Mutating an antibody Fv against ferrous iron transport protein A

The target was bacterial ferrous iron transport protein A: MRNLTHGKLNTEYIIKAVETNDKELKEFLFTLGCYEGETVTIISILAENYVIAVKDARYSIDKDLAEVISI

The starting Fv, numbered sequentially along its heavy (H:) and light (L:) chains, was: VH: QVQLQESGGGLVNLGGSMTLSCVASGFTSKFGSLSWVRQTPEKTLELVAAINYKGSRKYYPDTLKGRVTISRDNAKKTLYLQMSSLNFEDTALYYCARDTYGLQAMEYWGQGTTVTVSS VL: DIELTQSPPSLPVSLGDQVSISCRSSQSVFHSFGFVYLHWYLQKPGQSPKLVIYKLSNRASGVPDRFSGSGSGTDFTLKISRVAAEDLGLYFCSQRFAYPPTFGSGTKLEIK

Predicted complex (target, then binder):
């Protein structure tokens, strides 16, 4: 299954799942709008930091968080 | 109520080995990115090793590679640091630290355990 | 590694003073859209470091609003508007833009 780290820049993806047993991590991503059915776009990757767009807002997440977002 | 508690420090001979442990308690999650950071007698802080939430990625500074190993047991909420070939530069106060998701910063620190390398 | 240089190394103050602590990075710690991976810690005497400011200007939980962080380019500042006794100690800037995370040289805030 493909995750956000496999995505192309400036390409809109539909989040299929948040793949983690870590409840704290899942809840954090939910507060950003990163949950099943929502769209996410990678705007920039620098030093394994991902700037993403979700619901017209920008967030910075690291590679570990990007890896749990299935697309 | 959250707590990180290091142990395993002490006096060790030049060239020796030791293992440090850090037990986490009070956190709602047994996961989280963990690090060992040491503070020298000169008060300089430096990363010794880092490990991601599930243990699949580990980082070591180039100067420590080959003689340091970080590992974690998430069921026991415990972080480990194995050090070998200890030299005088390894004398320091060793902290474990835990990131909080979204901050990308070490929010929680233990009290530290002192390692003293002597001849 | 990204080197962080702090100034001054020691800052004697009177309680109630407004003070500024500087941190300079050897290279950028900025990402697109203004994301900045620069943090500040306070280590009180005999204690472990405690996060004060994260991502340039965000106060950590429980940190009073007399603390503020700012910066541009490679130059960063921690400002304390009314220094209290509980603010004394050793301040470190830190970056987590690139591995390894690195820490500044330290600034000791102490009573004159």

All structures and binding effects were predicted from modelled interfaces, not measured.

Once L:p.Phe97Leu was introduced, the predicted interaction stayed about the same. In CDR-L3, L:Phe97 had rested against the target's Leu46 and Ala47 and made a backbone hydrogen bond to Asn49 (target residues carry no prefix). Leucine gave up Ala47 but kept the rest, suggesting that the ring was dispensable. The starting design remained the parent sequence.

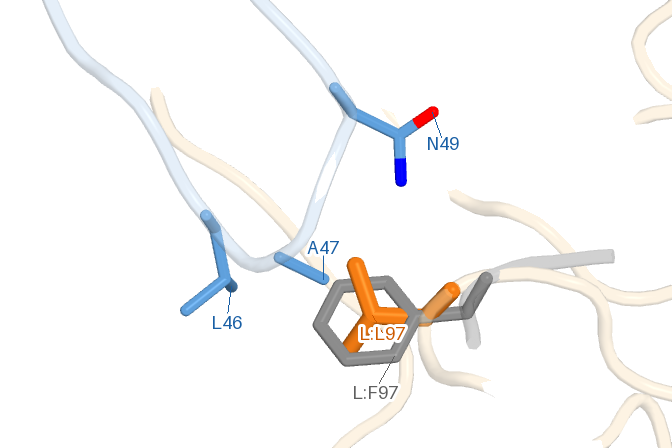
L:p.Phe97Leu beside target Leu46, Ala47 and Asn49, with the old side chain gray, the new one orange and target residues blue. Here and below, any dashes link polar atoms that lie close in one sampled model; some don't hold up in repeat predictions, and the text doesn't count them.

With L:p.His31Asp in place, the binder was expected to bind far worse. In CDR-L1, L:His31 had hydrogen-bonded to Ser44 and lain against Ser44, Ile45, Leu46, Asn49 and Val51. The mutant could not be placed reliably on the target, though a short, charged side chain would plausibly suit this partly hydrophobic surface poorly.

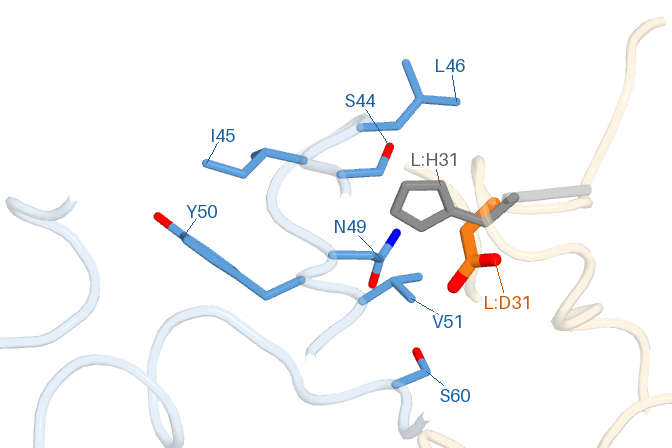
L:p.His31Asp overlaid on the parent's pose, with target Ser44, Ile45, Leu46, Asn49 and Val51.

Swapped into the parent sequence, H:p.Ser33Lys boosted predicted binding. The CDR-H1 serine had only grazed Asp64, whereas lysine formed salt bridges with Asp62 and Asp64. Its length and positive charge apparently let it exploit an acidic patch that serine had left unused. This mutant became the parent sequence.

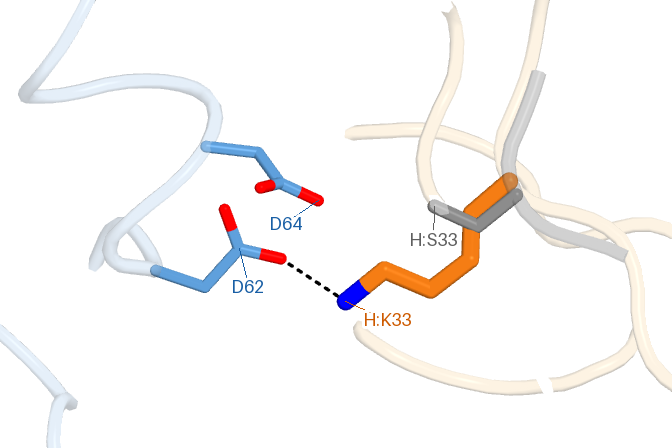
H:p.Ser33Lys with target Asp62 and Asp64.

On this background, the model indicated that L:p.His31Asp diminished binding. Histidine had covered the same surface as before, here hydrogen-bonding to the backbone of Leu46, while aspartate kept only a contact with Leu46. The hydrogen bonds from L:Ser32 to Ser44 and from L:Phe97 to Asn49 also went, so the ring may have helped seat its neighbours.

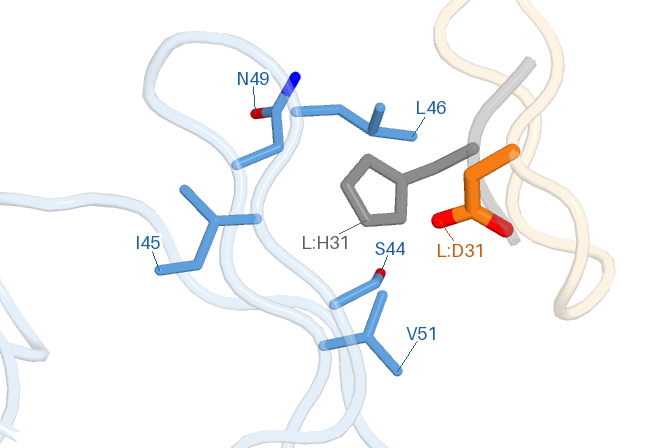
L:p.His31Asp with target Ser44, Ile45, Leu46, Asn49 and Val51.

The computed outcome for H:p.Tyr101Phe was positive for binding. This CDR-H3 tyrosine had hydrogen-bonded to Asp22 and nestled against Glu24, Leu25, Phe28 and Leu65. Phenylalanine let go of Asp22 but retained the others, and elsewhere H:Tyr59 gained packing and a hydrogen bond with Glu48. The largely hydrophobic site between helical residues probably valued the ring more than the hydroxyl. The mutation was carried forward.

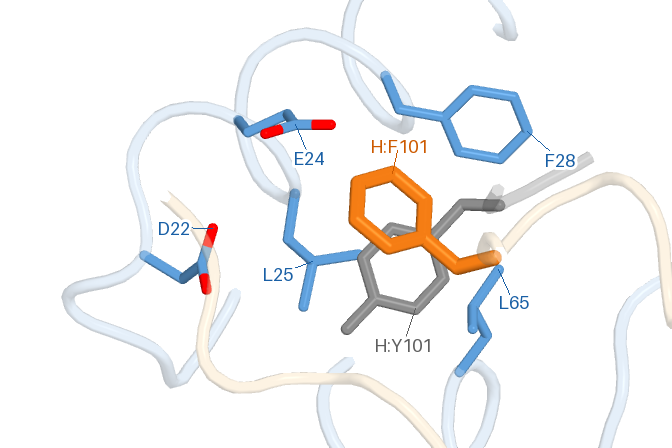
H:p.Tyr101Phe with target Asp22, Glu24, Leu25, Phe28 and Leu65.

When L:p.Phe33Ala was introduced, the modelled interaction weakened sharply. The CDR-L1 phenylalanine had leaned on Ile43 and Arg58, whereas alanine touched Val51 instead. The heavy chain's contacts shifted too, with H:Lys33 losing its salt bridge to Asp64. A methyl group presumably could not replace a ring that spanned both strand residues.

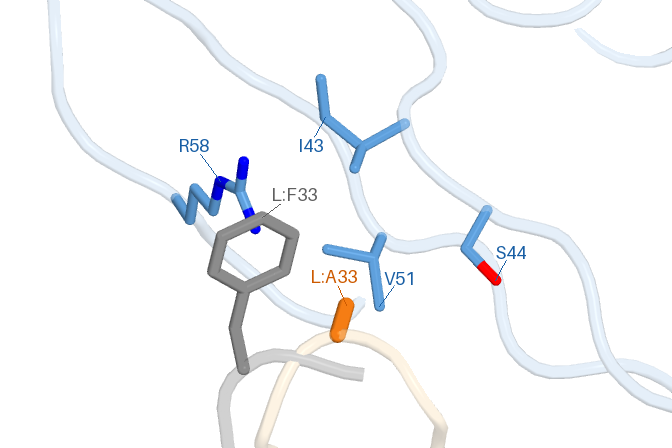
L:p.Phe33Ala with target Ile43, Val51 and Arg58.

With L:p.His31Asp placed in the current parent sequence, predicted binding was far worse. Histidine's Ser44 hydrogen bond and broad packing gave way to glancing contacts with Ser44, Leu46 and Val51, and L:Ser32 and L:Phe97 again lost their hydrogen bonds. New contacts elsewhere, including a backbone hydrogen bond from L:Arg96 to Asn49, evidently did not compensate.

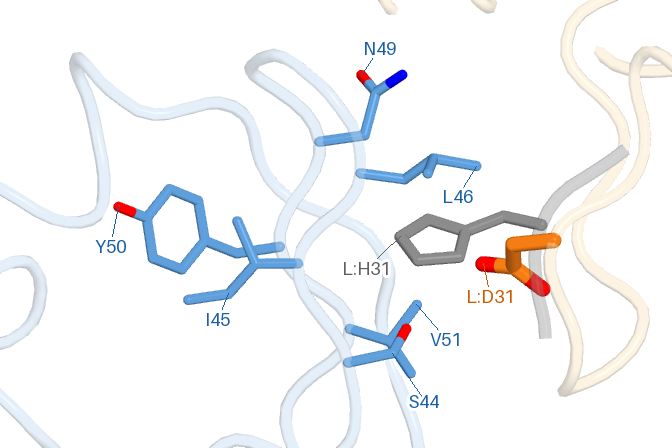
L:p.His31Asp with target Ser44, Ile45, Leu46, Asn49, Tyr50 and Val51.

Substituted into the same parent, L:p.Arg96Ser severely impaired predicted binding. This CDR-L3 arginine had merely brushed Asn49, yet the mutant had no dependable binding pose. The contacts did not explain this, although arginine may have supported the surrounding loops.

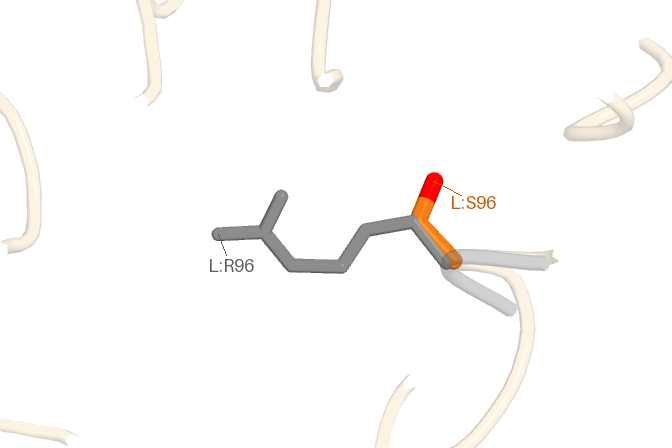
L:p.Arg96Ser overlaid on the parent's pose, with no target residue near enough to be drawn.

According to the model, L:p.Phe97Leu enhanced binding in the parent sequence carrying both heavy-chain mutations. Phenylalanine and leucine alike contacted Leu46 and made the backbone hydrogen bond to Asn49, so the contacts offered no reason for the gain. Since the same mutation had been neutral earlier, its value may have depended on the background. This mutant became the parent sequence.

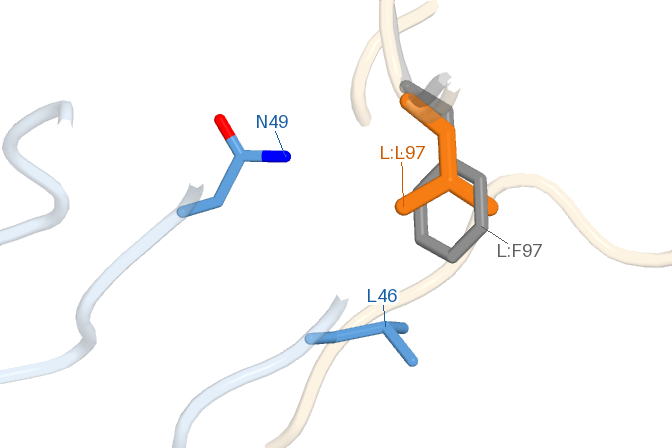
L:p.Phe97Leu with target Leu46 and Asn49.

The computed result for H:p.Tyr53Ala was negative for binding. In CDR-H2, tyrosine had lain against Asp64 and hydrogen-bonded to Glu67, while alanine made no persistent contact. The hydrogen bonds from H:Asn52 to Asp64 and from H:Tyr59 to Glu48 disappeared as well. This acidic helix seemed to favor a side chain with both bulk and a hydrogen-bond donor.

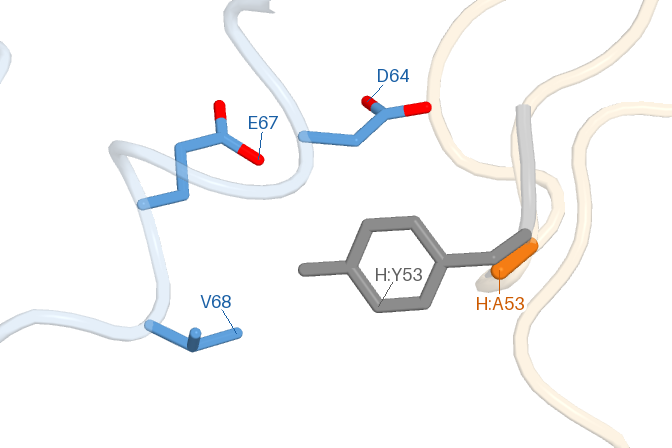
H:p.Tyr53Ala with target Asp64, Glu67 and Val68.

After H:p.Arg57Tyr was introduced, the predicted interaction became much weaker. The CDR-H2 arginine had formed salt bridges with Asp64 and Glu67, despite lying against the like-charged Lys63. Tyrosine only skimmed Glu48, and H:Asn52 and H:Tyr59 lost their hydrogen bonds. Losing the ion pairs probably outweighed any relief from repulsion by Lys63.

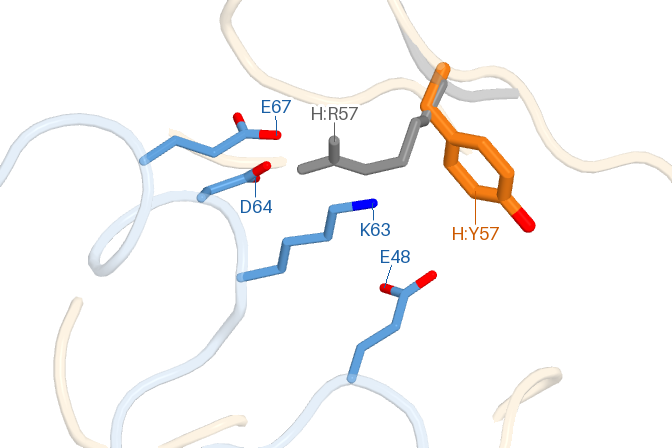
H:p.Arg57Tyr with target Glu48, Lys63, Asp64 and Glu67.

With L:p.Phe30Glu in place, the binder was expected to bind about as well as before. Both side chains made only marginal contact with Leu46, so this CDR-L1 position was probably too peripheral for a new charge to matter. The parent sequence was kept.

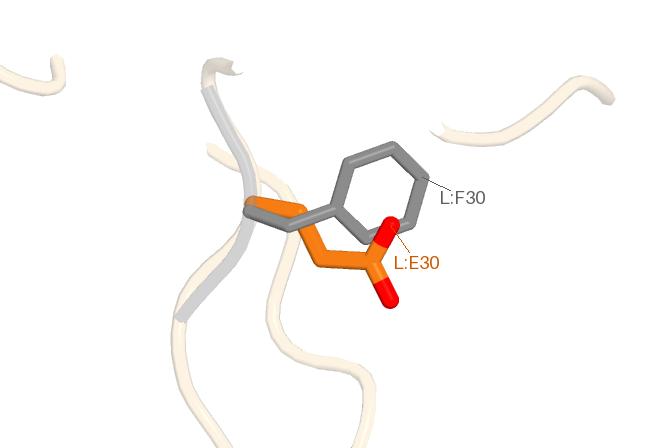
L:p.Phe30Glu, with no target residue near enough to be drawn.

Swapped into the parent sequence, H:p.Gly32Pro greatly reduced predicted binding. Neither residue contacted the target consistently, which left the result unexplained by contacts. Proline restricts the backbone, and may have distorted CDR-H1 between the interface residues H:Phe31 and H:Lys33.

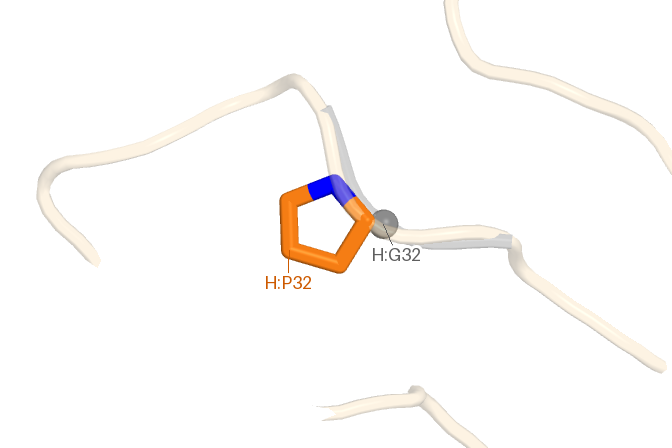
H:p.Gly32Pro, with no target residue close enough to be shown.

The model suggested that H:p.Ser29Gly diminished binding. In this parent, the CDR-H1 serine had hydrogen-bonded to Asp22 and met Glu24 through packing and a backbone hydrogen bond. Glycine held neither, and neighbouring H:Thr28 and H:Lys30 lost their hydrogen bonds to these acids, although H:Arg98 gained a salt bridge with Glu24. Removing the hydroxyl and adding flexibility probably loosened the loop.

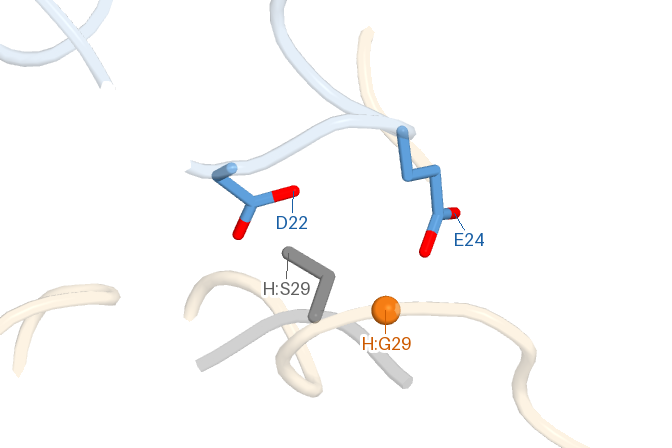
H:p.Ser29Gly with target Asp22 and Glu24.

The computed outcome for L:p.Ser32Thr was essentially flat. The CDR-L1 serine had hydrogen-bonded to Ser44, whereas threonine, with its extra methyl group, rested against Val51. One modest interaction seemed to have replaced another, and the mutation was not retained.

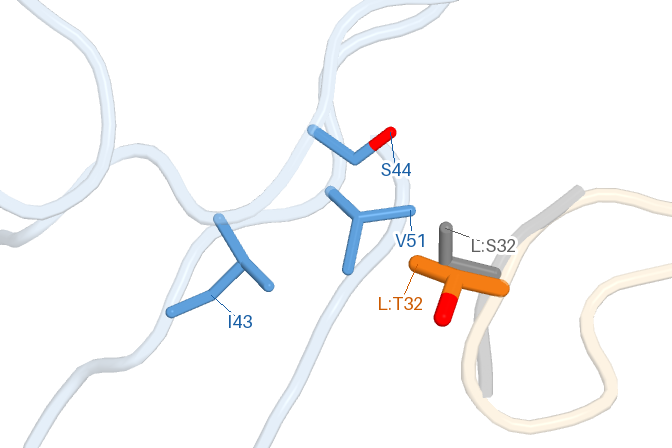
L:p.Ser32Thr with target Ile43, Ser44 and Val51.

Once L:p.Leu97Ser was introduced, the modelled interaction weakened. Leucine's packing against Leu46 and backbone hydrogen bond to Asn49 were reduced to fleeting contacts with Leu46 and Ala47. Glu48 also left H:Tyr59 and paired with H:Lys33 and H:Arg57. Because phenylalanine and leucine had both held that hydrogen bond, hydrophobic bulk probably positioned the backbone to make it.

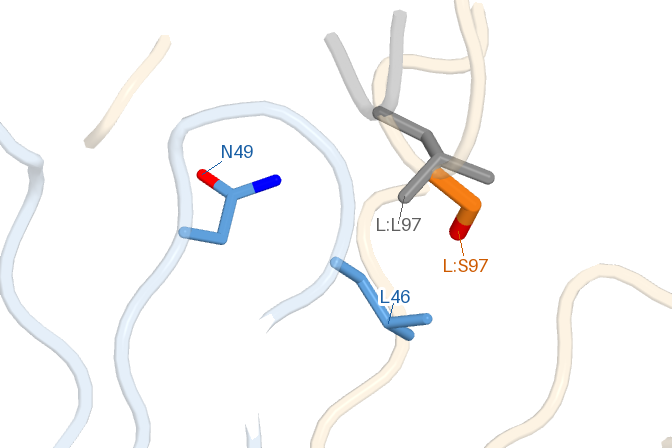
L:p.Leu97Ser with target Leu46 and Asn49.

With H:p.Arg57Lys in place, the binder was predicted to bind worse. Lysine kept the charge but formed a salt bridge with Glu48 instead of Asp64 and Glu67, and H:Asn52 again lost its hydrogen bond to Asp64. Taken with the tyrosine mutant, this suggested that charge helped, but that arginine's longer reach and broad guanidinium group were needed to engage both helical acids.

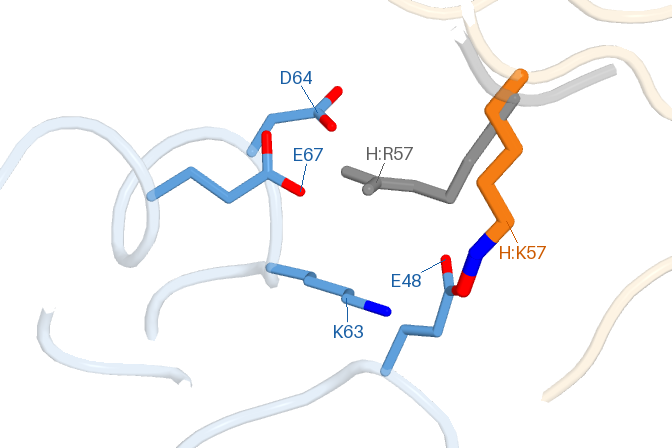
H:p.Arg57Lys with target Glu48, Lys63, Asp64 and Glu67.

The best design carried H:p.Ser33Lys/H:p.Tyr101Phe/L:p.Phe97Leu. It had a confidently modelled interface and was predicted to bind far better than the starting Fv.

Its sequence was: VH: QVQLQESGGGLVNLGGSMTLSCVASGFTSKFGKLSWVRQTPEKTLELVAAINYKGSRKYYPDTLKGRVTISRDNAKKTLYLQMSSLNFEDTALYYCARDTFGLQAMEYWGQGTTVTVSS VL: DIELTQSPPSLPVSLGDQVSISCRSSQSVFHSFGFVYLHWYLQKPGQSPKLVIYKLSNRASGVPDRFSGSGSGTDFTLKISRVAAEDLGLYFCSQRLAYPPTFGSGTKLEIK

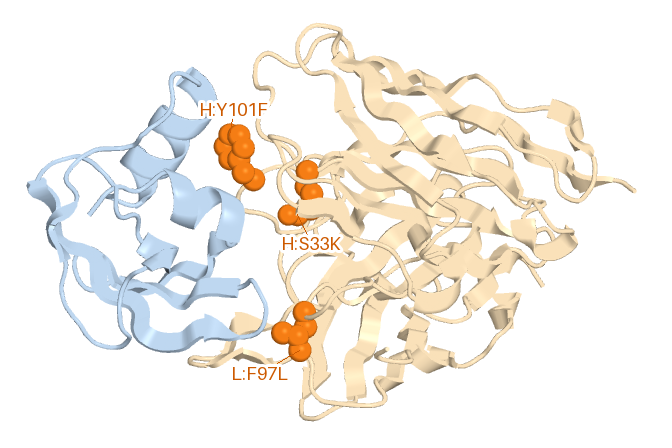
The final complex, with the target pale blue, the binder pale orange and side chains differing from the start as orange spheres.

On the heavy chain, the predictions favored positive charge and hydrogen-bond donors facing the acidic helix: H:Lys33 at Asp64, H:Arg57 at Asp64 and Glu67, and H:Tyr53 alongside. They preferred phenylalanine to tyrosine at H:101, against Leu25, Phe28 and Leu65, and serine to glycine at H:29, beside Asp22 and Glu24. On the light chain, they favored covering the target's strands with the rings of L:His31 and L:Phe33, with a hydrophobic residue at L:97, preferably leucine in the improved background, against Leu46. L:Phe35, L:Tyr37 and H:Gln104 also contacted those strands but were never varied, while L:30 and L:32 tolerated the changes tried.

The predictions argued against aspartate at L:31, small side chains at L:33, L:97 or H:53, and exchanging H:Arg57 even for lysine. They also favored leaving H:Gly32 and L:Arg96 alone, since changing either was costly despite little or no contact with the target.